# Mutating an antibody Fv against the acetolactate synthase small subunit

Target, the acetolactate synthase small subunit from *Vulcanisaeta*: MSYSNFSIEFTIINDVNPLDAVVRAMNVLRRGKVTIRHITVDMSDSAIRVSVKASGEEDEVRWICNKLDKLYDIVNVKYMPEEVQPNKVVIRNG

Starting Fv, numbered sequentially along each chain: VH: EVQLVQSGAEVKKPGSSVKVSCKASGGTFRIYRFSWVRQAPGQGLEWMGVIFPLDGEANYAQKFQGRVTITADESTSTAYMELSSLRSEDTAVYYCARKRKRSYISGLEYWGQGTLVTVSS VL: NFMLTQPHSVSESPGKTVTISCTRSSGSFGDSPAQWYQQRPGSAPTTVIYENNKRPSGVPDRFSGSIDSSSNSASLTISGLKTEDEADYYCQSSEFFSPNLVFGGGTKLTVL

The two are predicted to dock like this:
């Protein structure tokens, strides 16, 4: 079972054309062979913080991270498996 | 042109601490990682740790965990390495070095001149 | 974590070609490239190869780098050896997506 849920986080620094930098990063995500479930882009200061929740093969997530890391706008790329929340089971003995 | 200038040589007694500085010029400081690498006489290069100035995040080699502190001051474009509880085997030349690129796959490109730290009684 | 293993020393005559190996105990150079540094006595290291096979500006093209996935190794090749190439050479890599660096033990190149 190599198909899992992952969280990808990275920071974008581009003081000249910040939205262009965001678009370049989104294009890498689009080209990745994963299902994007959630993207947050925080542009509240000059260090733009991006968080992505994606489902797919770990090798595809690693490919995405490698491509993001090579963009000159991007620093500090990380990914991690999302922790699967165990279902809370209430056992009722009859 | 990126240049790294380190603080001067130091002579220390066992049990003391040393703090070496590394002032960067000619580039954007906060977005590149800076490593500290030491070399004991006649020995190879030994990685000590790294700082990412943008978020202040430091990582240390296990051998030095608990004795080394690496910091950065954006206002002066200076990285620091402090090594405590010094012993004679800590006698070495200490180098700071900056990554060639922002990315993790990049190697080190810009090296300071080195700082000799001698630990003797 | 992983180790990088280099021969302790190599030697070769001027004008000849030498290859310095660097074997990785786990992981791959495809994911985490090899870097090569030259260090002359009394001097700080300088980069001669980065990202497996790229040369910085100013490094002669007689310096080349390669990787071999079957042996999980990187190689620094210096052709047309000159006496000025006599130095210590270090390979360096990292784990995938890690800021932590790992250095090989270094190889002393003697040009006889």
């Amino acid at each position: 079972m190599s198909y899992s849920n992952f969280s990808i986080e990275f920071t974008i620094i581009n003081d000249v054309n910040p939205l262009d930098a965001v678009v370049r990063a989104m294009n890498v995500l689009r080209r990745g062979k994963v299902t994007i479930r959630h993207i947050t882009v925080d542009m509240s200061d000059s260090a733009i913080r991006v968080s992505v929740k994606a489902s797919g093969e770990e090798d595809e997530v690693r490919w995405i991270c490698n491509k993001l890391d090579k963009l000159y706008d991007i620093v500090n790329v990380k990914y991690m498996p999302e922790e699967v929340q165990p279902n809370k089971v209430v056992i009722r003995n009859g | 042109e990126v240049q790294l200038v380190q603080s001067g040589a130091e002579v220390k007694k066992p049990g003391s601490s040393v703090k070496v500085s590394c002032k960067a010029s000619g580039g954007t400081f906060r977005i590149y990682r800076f490593s500290w690498v030491r070399q004991a006489p006649g020995q190879g290069l030994e990685w000590m740790g790294v700082i990412f100035p943008l978020d202040g995040e430091a990582n240390y080699a296990q051998k030095f965990q608990g004795r080394v502190t690496i910091t950065a001051d954006e206002s002066t474009s200076t990285a620091y390495m402090e090594l405590s509880s010094l012993r004679s085997e800590d006698t070495a030349v200490y180098y700071c070095a900056r990554k060639r690129k922002r990315s993790y796959i990049s190697g080190l490109e810009y090296w300071g001149q080195g700082t000799l730290v001698t630990v003797s009684s | 974590n992983f180790m990088l293993t280099q021969p302790h020393s190599v030697s070769e005559s001027p004008g000849k070609t030498v290859t310095i190996s660097c074997t990785r105990s786990s992981g791959s150079f495809g994911d985490s490239p090899a870097q090569w540094y030259q260090q002359r006595p009394g001097s700080a290291p300088t980069t001669v190869i980065y990202e497996n096979n790229k040369r910085p500006s100013g490094v002669p093209d007689r310096f080349s780098g390669s990787i071999d996935s079957s042996s999980n190794s990187a190689s620094l090749t210096i052709s047309g050896l000159k006496t000025e190439d006599e130095a210590d050479y270090y390979c360096q890599s990292s784990e995938f997506f890690s800021p932590n660096l790992v250095f090989g033990g270094g190889t002393k190149l003697t040009v006889l």

All structures and binding outcomes here were predicted, with no measurements behind them.

## Step 1: heavy Asp55→Thr / light Phe96→Tyr

Heavy Asp55 hydrogen-bonded to target Asn76, and light Phe96 lay against target Arg62 and Asn66. In this binder, the pair sharply reduced predicted binding, leaving the start as the incumbent. No reliable pose emerged to explain why.

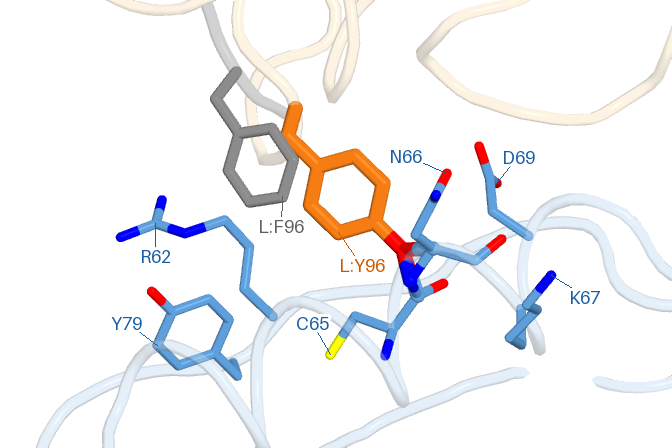
Light Phe96→Tyr, old side chain gray and new orange, with target residues including Arg62 and Asn66 in blue. In every panel, a dashed line is a polar contact in that particular model; the discussion ignores those that don't recur across predictions.

## Step 2: heavy Arg30→Asn

Heavy Arg30 only grazed target Ser46. Carrying Asn there, the binder was predicted to bind far worse than the incumbent. It had no dependable pose, and so faint a contact did not explain the drop.

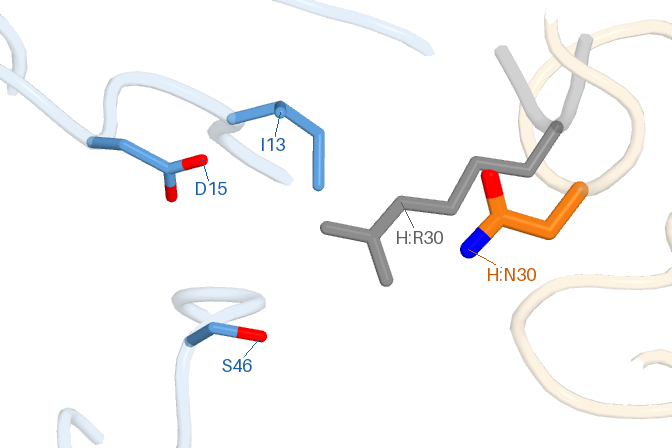
Heavy Arg30→Asn near target Ile13, Asp15 and Ser46.

## Step 3: heavy Arg33→Leu / heavy Lys99→Glu / light Pro33→Ser / light Ser94→Thr

Heavy Arg33 hydrogen-bonded to target Asn76; the other three made no lasting contact. These mutations in the binder: likely a better binder than the incumbent, and all four were carried forward.

The pose shifted, with heavy Leu33 just brushing target Asn76. Heavy Phe52 reached target Thr11, heavy Asp55 traded target Asn76 for Arg49, and heavy Tyr104 lost two hydrogen bonds. The new seating may have helped, but no single mutation could be credited.

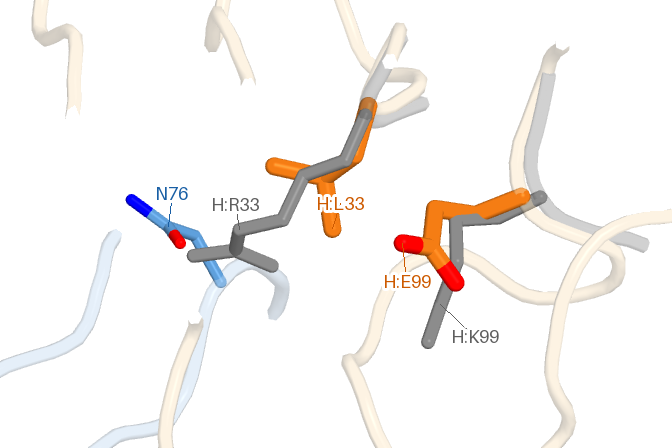
Heavy Arg33→Leu / Lys99→Glu with target Asn76, the old binder overlaid on the new pose.

## Step 4: heavy Asp55→Leu / heavy Ser103→Leu / light Phe96→Ile / light Pro99→Thr

Heavy Asp55 salt-bridged target Arg49, and heavy Ser103 hydrogen-bonded to target Asp69. Light Phe96 rested on target Arg62 and Tyr79, while light Pro99 skimmed target Lys78. With these mutations, predicted binding weakened greatly. No convincing pose remained, perhaps because leucines could supply neither polar bond.

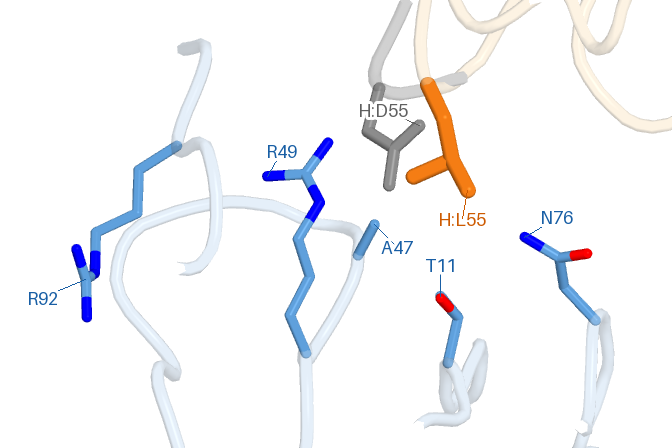
Heavy Asp55→Leu near target Thr11, Arg49 and Asn76.

## Step 5: heavy Tyr104→Ala

Heavy Tyr104 leaned on target Asn76 and Lys78, hydrogen-bonding to the former. It seemed that Ala, placed in the incumbent, was unfavorable to predicted binding. It made no steady contact, and heavy Asp55 lost its bridge to target Arg49. A lone methyl group may have filled too little space.

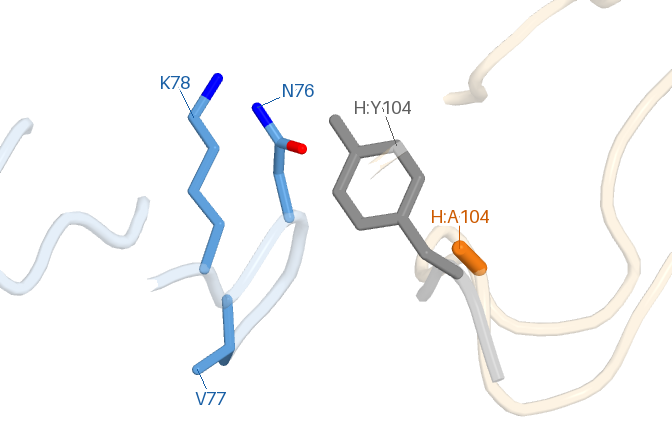
Heavy Tyr104→Ala beside target Asn76, Val77 and Lys78.

## Step 6: heavy Arg102→Asn / heavy Ser103→Thr / light Phe96→Ser / light Asn100→Asp

Heavy Arg102 engaged target Tyr72, Val75 and Asn76, and heavy Ser103 bonded to target Asp69. Light Phe96 touched target Arg62 and Tyr79; light Asn100 grazed target Asn87. In this binder, the set reduced predicted binding.

Heavy Thr103 kept its bond, but heavy Asn102 and light Asp100 made no steady contact, and light Ser96 retained only target Arg62. Shortening two large side chains plausibly contributed.

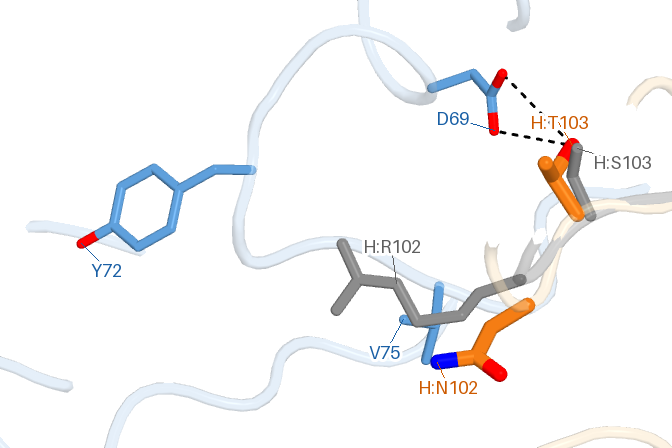
Heavy Arg102→Asn / Ser103→Thr near target Asp69, Tyr72 and Val75.

## Step 7: heavy Phe52→Leu

Heavy Phe52, in CDR-H2, sat against target Thr11, Val75 and Asn76. Carrying Leu there, the binder was predicted to bind far better than the incumbent, and replaced it.

Leucine touched the same three residues, but the pose shifted. Heavy Asp55 and Asn59 gained hydrogen bonds to target Thr11 and Lys78 respectively, and heavy Glu57 gained a salt bridge to target Arg49. A smaller, still nonpolar side chain probably let the loop settle against the target's strands.

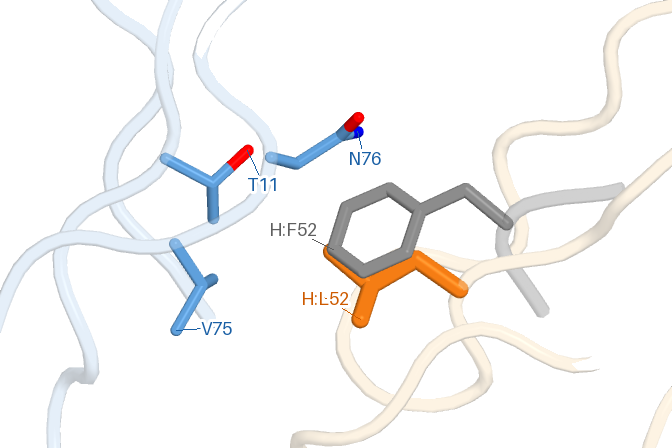
Heavy Phe52→Leu against target Thr11, Val75 and Asn76.

## Step 8: heavy Asp55→Leu / light Pro99→Thr

Heavy Asp55 now bonded to target Thr11 and Arg49, and light Pro99 rested on target Lys78. This pair in the binder: likely a far poorer binder than the incumbent.

Heavy Leu55 still touched target Arg49 but made neither bond, and light Thr99 lost contact. Removing a carboxylate from beside an arginine was a plausible cost, though neither mutation was tested alone.

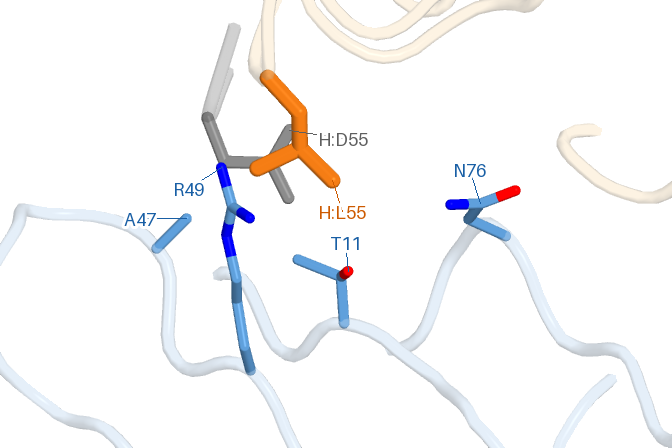
Heavy Asp55→Leu beside target Thr11 and Arg49.

## Step 9: heavy Tyr32→His / heavy Ser103→Leu / heavy Tyr104→Ala / light Asp31→Glu

Heavy Tyr32 had no steady partner. Heavy Ser103 held target Asp69, heavy Tyr104 met target Asn76 and Lys78, and light Asp31 salt-bridged target Arg62. With these mutations, modelled binding weakened severely, and no trustworthy pose emerged. Heavy Ala104 had already hurt on its own and may have contributed again.

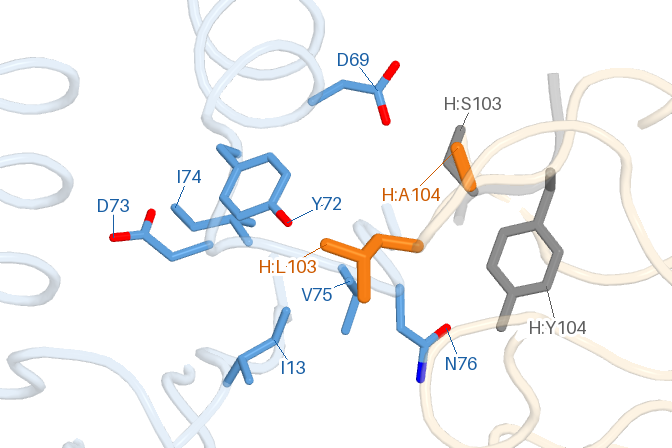
Heavy Ser103→Leu / Tyr104→Ala near target Asp69 and Asn76, the variant overlaid on the earlier pose.

## Step 10: heavy Ser103→Ile

Heavy Ser103, in CDR-H3, hydrogen-bonded to Asp69 on a target helix. It seemed that Ile, placed in the incumbent, was highly unfavorable to predicted binding.

That contact vanished, as did both hydrogen bonds from neighboring heavy Arg102. The target's carboxylate probably suited a small hydroxyl donor, consistent with threonine keeping the bond in step 6.

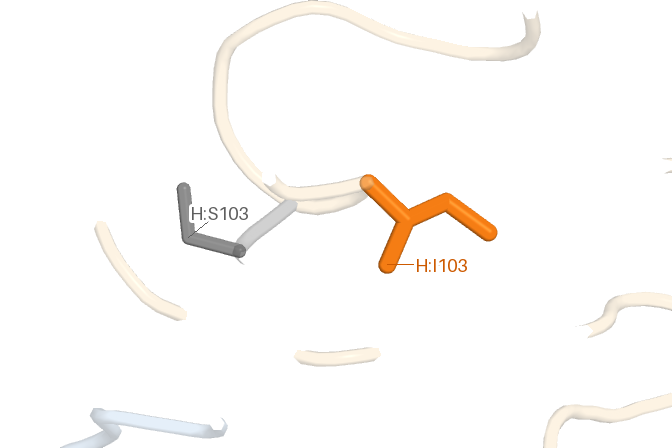
Heavy Ser103→Ile, the old binder overlaid on the new pose, with no target residue near enough to draw.

## Step 11: heavy Leu33→Ile / heavy Arg102→Asn / light Asp31→Glu / light Phe97→Trp

Heavy Leu33 brushed target Asn76, heavy Arg102 held target Tyr72, Val75 and Asn76, and light Asp31 paired with target Arg62. Light Phe97 nestled among target Cys65, Asn66, Asp69, Val77 and Lys78, its backbone bonded to target Tyr79. In this binder, the set greatly reduced predicted binding.

Heavy Ile33 and Asn102 made only glancing contacts. Light Glu31 kept the salt bridge, while light Trp97 touched only target Tyr79, perhaps too bulky for the site.

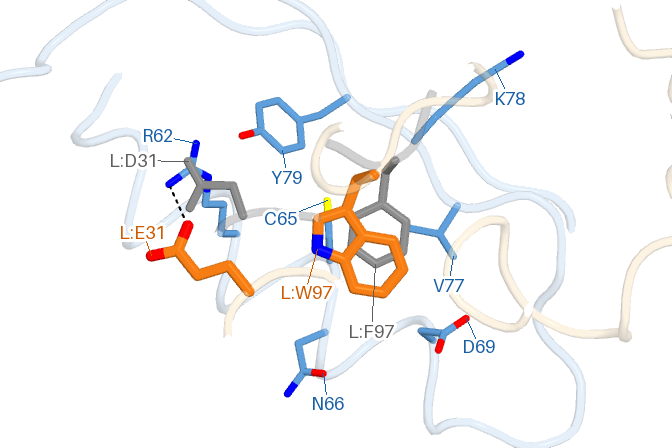
Light Phe97→Trp / Asp31→Glu near target Arg62, Cys65 and Tyr79.

## Step 12: light Phe97→Gln / light Pro99→Ala

In CDR-L3, light Phe97 spanned the target's Cys65 helix and Lys78 strand, and light Pro99 also touched that lysine. Carrying both mutations, the binder was expected to bind far worse than the incumbent.

Light Ala99 kept its contact, whereas light Gln97 met only target Tyr79. Losing the phenyl ring's broad packing was the likelier cause.

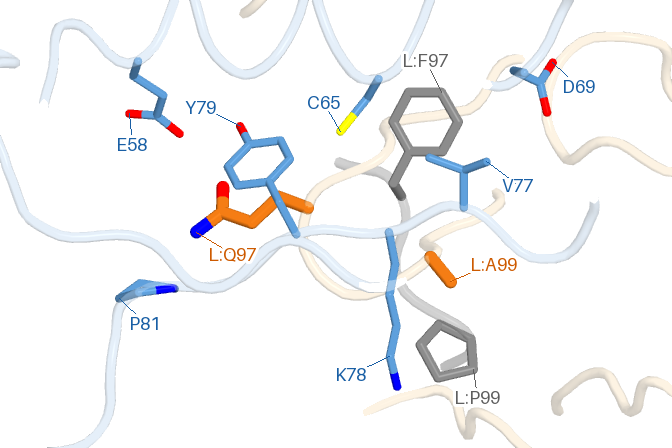
Light Phe97→Gln / Pro99→Ala near target Cys65, Lys78 and Tyr79.

## Step 13: light Phe96→Tyr

Light Phe96 lay against target Arg62, Cys65 and Tyr79. Tyr in the binder: likely on par with the incumbent, which stayed.

The new ring kept only target Arg62, while heavy Leu54 gained a backbone hydrogen bond to target Ser46. Gains and losses may have cancelled.

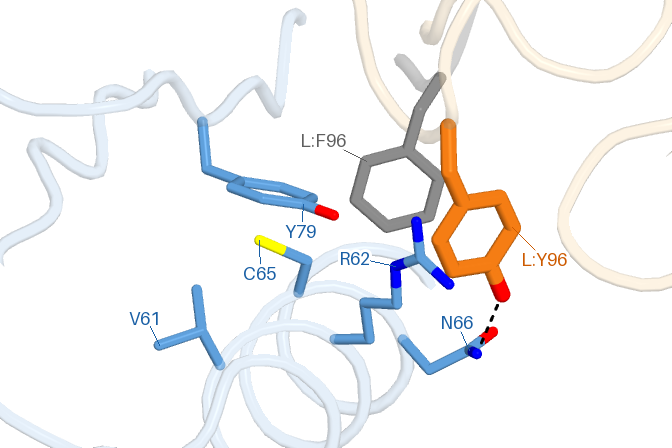
Light Phe96→Tyr beside target Arg62, Cys65 and Tyr79.

## Step 14: heavy Leu54→Asp / light Phe96→Tyr

Heavy Leu54 covered target Ile13, Ser46 and Ala47; light Phe96 touched target Arg62, Cys65 and Tyr79. With this pair, predicted binding weakened drastically, leaving no reliable pose. Since the tyrosine alone was neutral, suspicion fell on the aspartate, which would put a charge against a largely nonpolar patch.

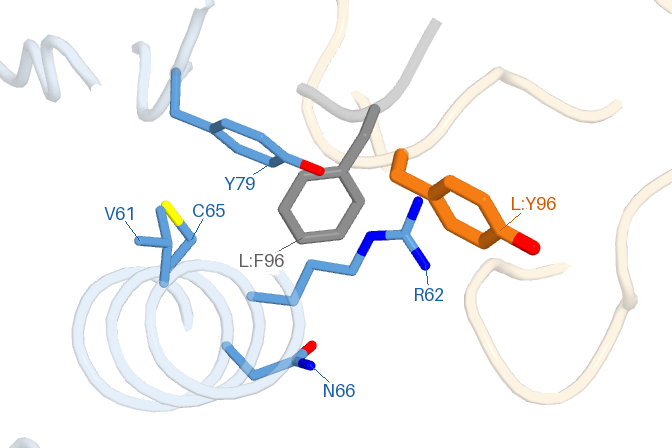
Light Phe96→Tyr near target Val61, Arg62 and Cys65.

## Step 15: heavy Arg102→Phe / light Phe96→Tyr

Heavy Arg102 rested on target Val75 and bonded to the backbones of target Tyr72 and Asn76; light Phe96 had the same three partners. It seemed that this pair, placed in the incumbent, was strongly unfavorable to computed binding.

Light Tyr96 bonded to target Asn66. Heavy Phe102 kept two contacts but could not donate a hydrogen bond to target Tyr72, probably the main loss.

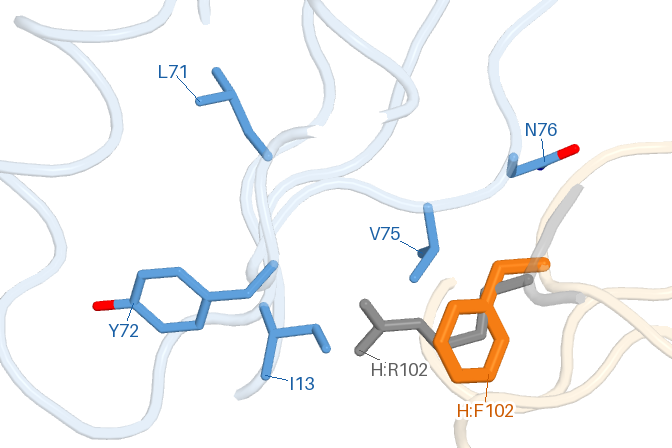
Heavy Arg102→Phe near target Tyr72, Val75 and Asn76.

## Step 16: heavy Leu52→Lys / heavy Arg102→Lys

Both residues touched target Val75 and Asn76, with heavy Leu52 also reaching target Thr11 and heavy Arg102 target Tyr72. In this binder, the lysines steeply reduced predicted binding, and no credible pose emerged. Burying a charge at heavy 52 or losing arginine's reach could each have been responsible.

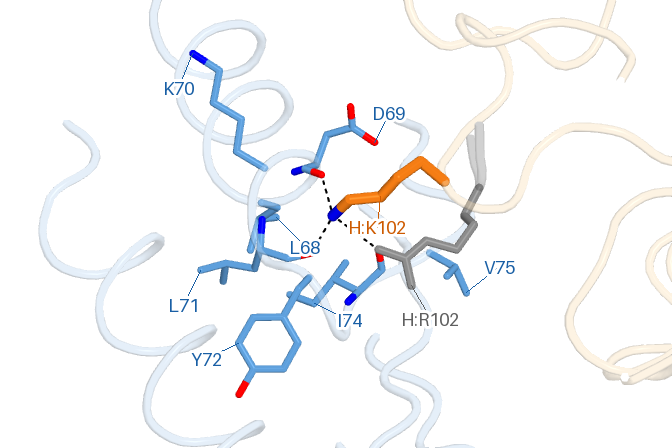
Heavy Arg102→Lys near target Asp69, Tyr72 and Val75.

## Step 17: heavy Tyr104→Val / light Ser33→Pro

Heavy Tyr104 bonded to target Asn76 and leaned on target Lys78; light Ser33 had no lasting contact. Carrying both mutations, the binder was predicted to bind better than the incumbent, and took its place.

Heavy Val104 only skimmed the target. Heavy Leu33 took over from Leu52 against target Asn76, and light Asp31 settled against target Arg62. Valine may have filled space that alanine could not, or the restored proline may have stiffened CDR-L1; their effects were not separated.

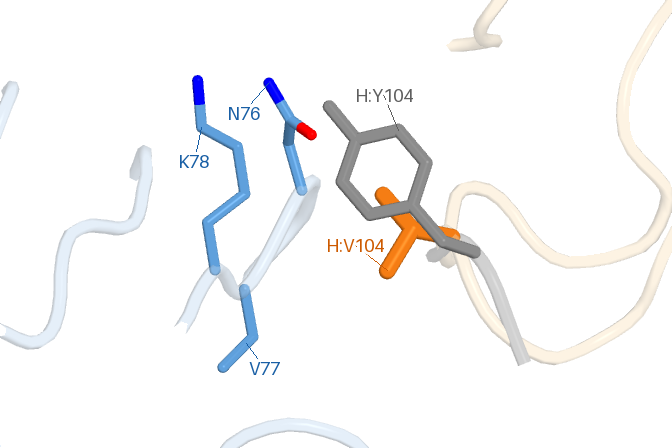
Heavy Tyr104→Val beside target Asn76, Val77 and Lys78.

## The resulting design

Step 17 gave the best design, predicted to bind far better than the start. It carried heavy Arg33→Leu / Phe52→Leu / Lys99→Glu / Tyr104→Val and light Ser94→Thr.

Its sequence: VH: EVQLVQSGAEVKKPGSSVKVSCKASGGTFRIYLFSWVRQAPGQGLEWMGVILPLDGEANYAQKFQGRVTITADESTSTAYMELSSLRSEDTAVYYCARERKRSVISGLEYWGQGTLVTVSS VL: NFMLTQPHSVSESPGKTVTISCTRSSGSFGDSPAQWYQQRPGSAPTTVIYENNKRPSGVPDRFSGSIDSSSNSASLTISGLKTEDEADYYCQSTEFFSPNLVFGGGTKLTVL

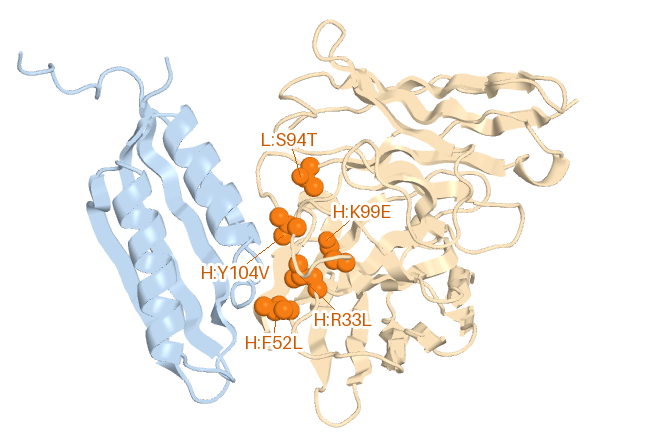
The whole complex, target pale blue and binder pale orange, with side chains that differ from the start as orange spheres.

## What this target wants

In CDR-H2, the predictions favored leucine over phenylalanine at heavy 52, against target Thr11 and Val75, the clearest single gain. They also favored nonpolar heavy Leu54 over target Ile13 and acidic heavy Asp55 beside target Arg49.

In CDR-H3, they favored hydrogen-bond donors: heavy Arg102 for the backbone of target Tyr72, and a small hydroxyl at heavy 103 for target Asp69. Heavy 104 did not need a ring, at least as valine alongside light Pro33.

On the light chain, the favored designs kept Phe97 between helix and strand, Asp31 paired with target Arg62, and either Phe or Tyr at 96.

The predictions argued directly against heavy Asn30, Ile103 and Ala104. From combined mutations only, they also discouraged charges at heavy 52 or 54, losing heavy Asp55 or Arg102, and Trp or Gln at light 97.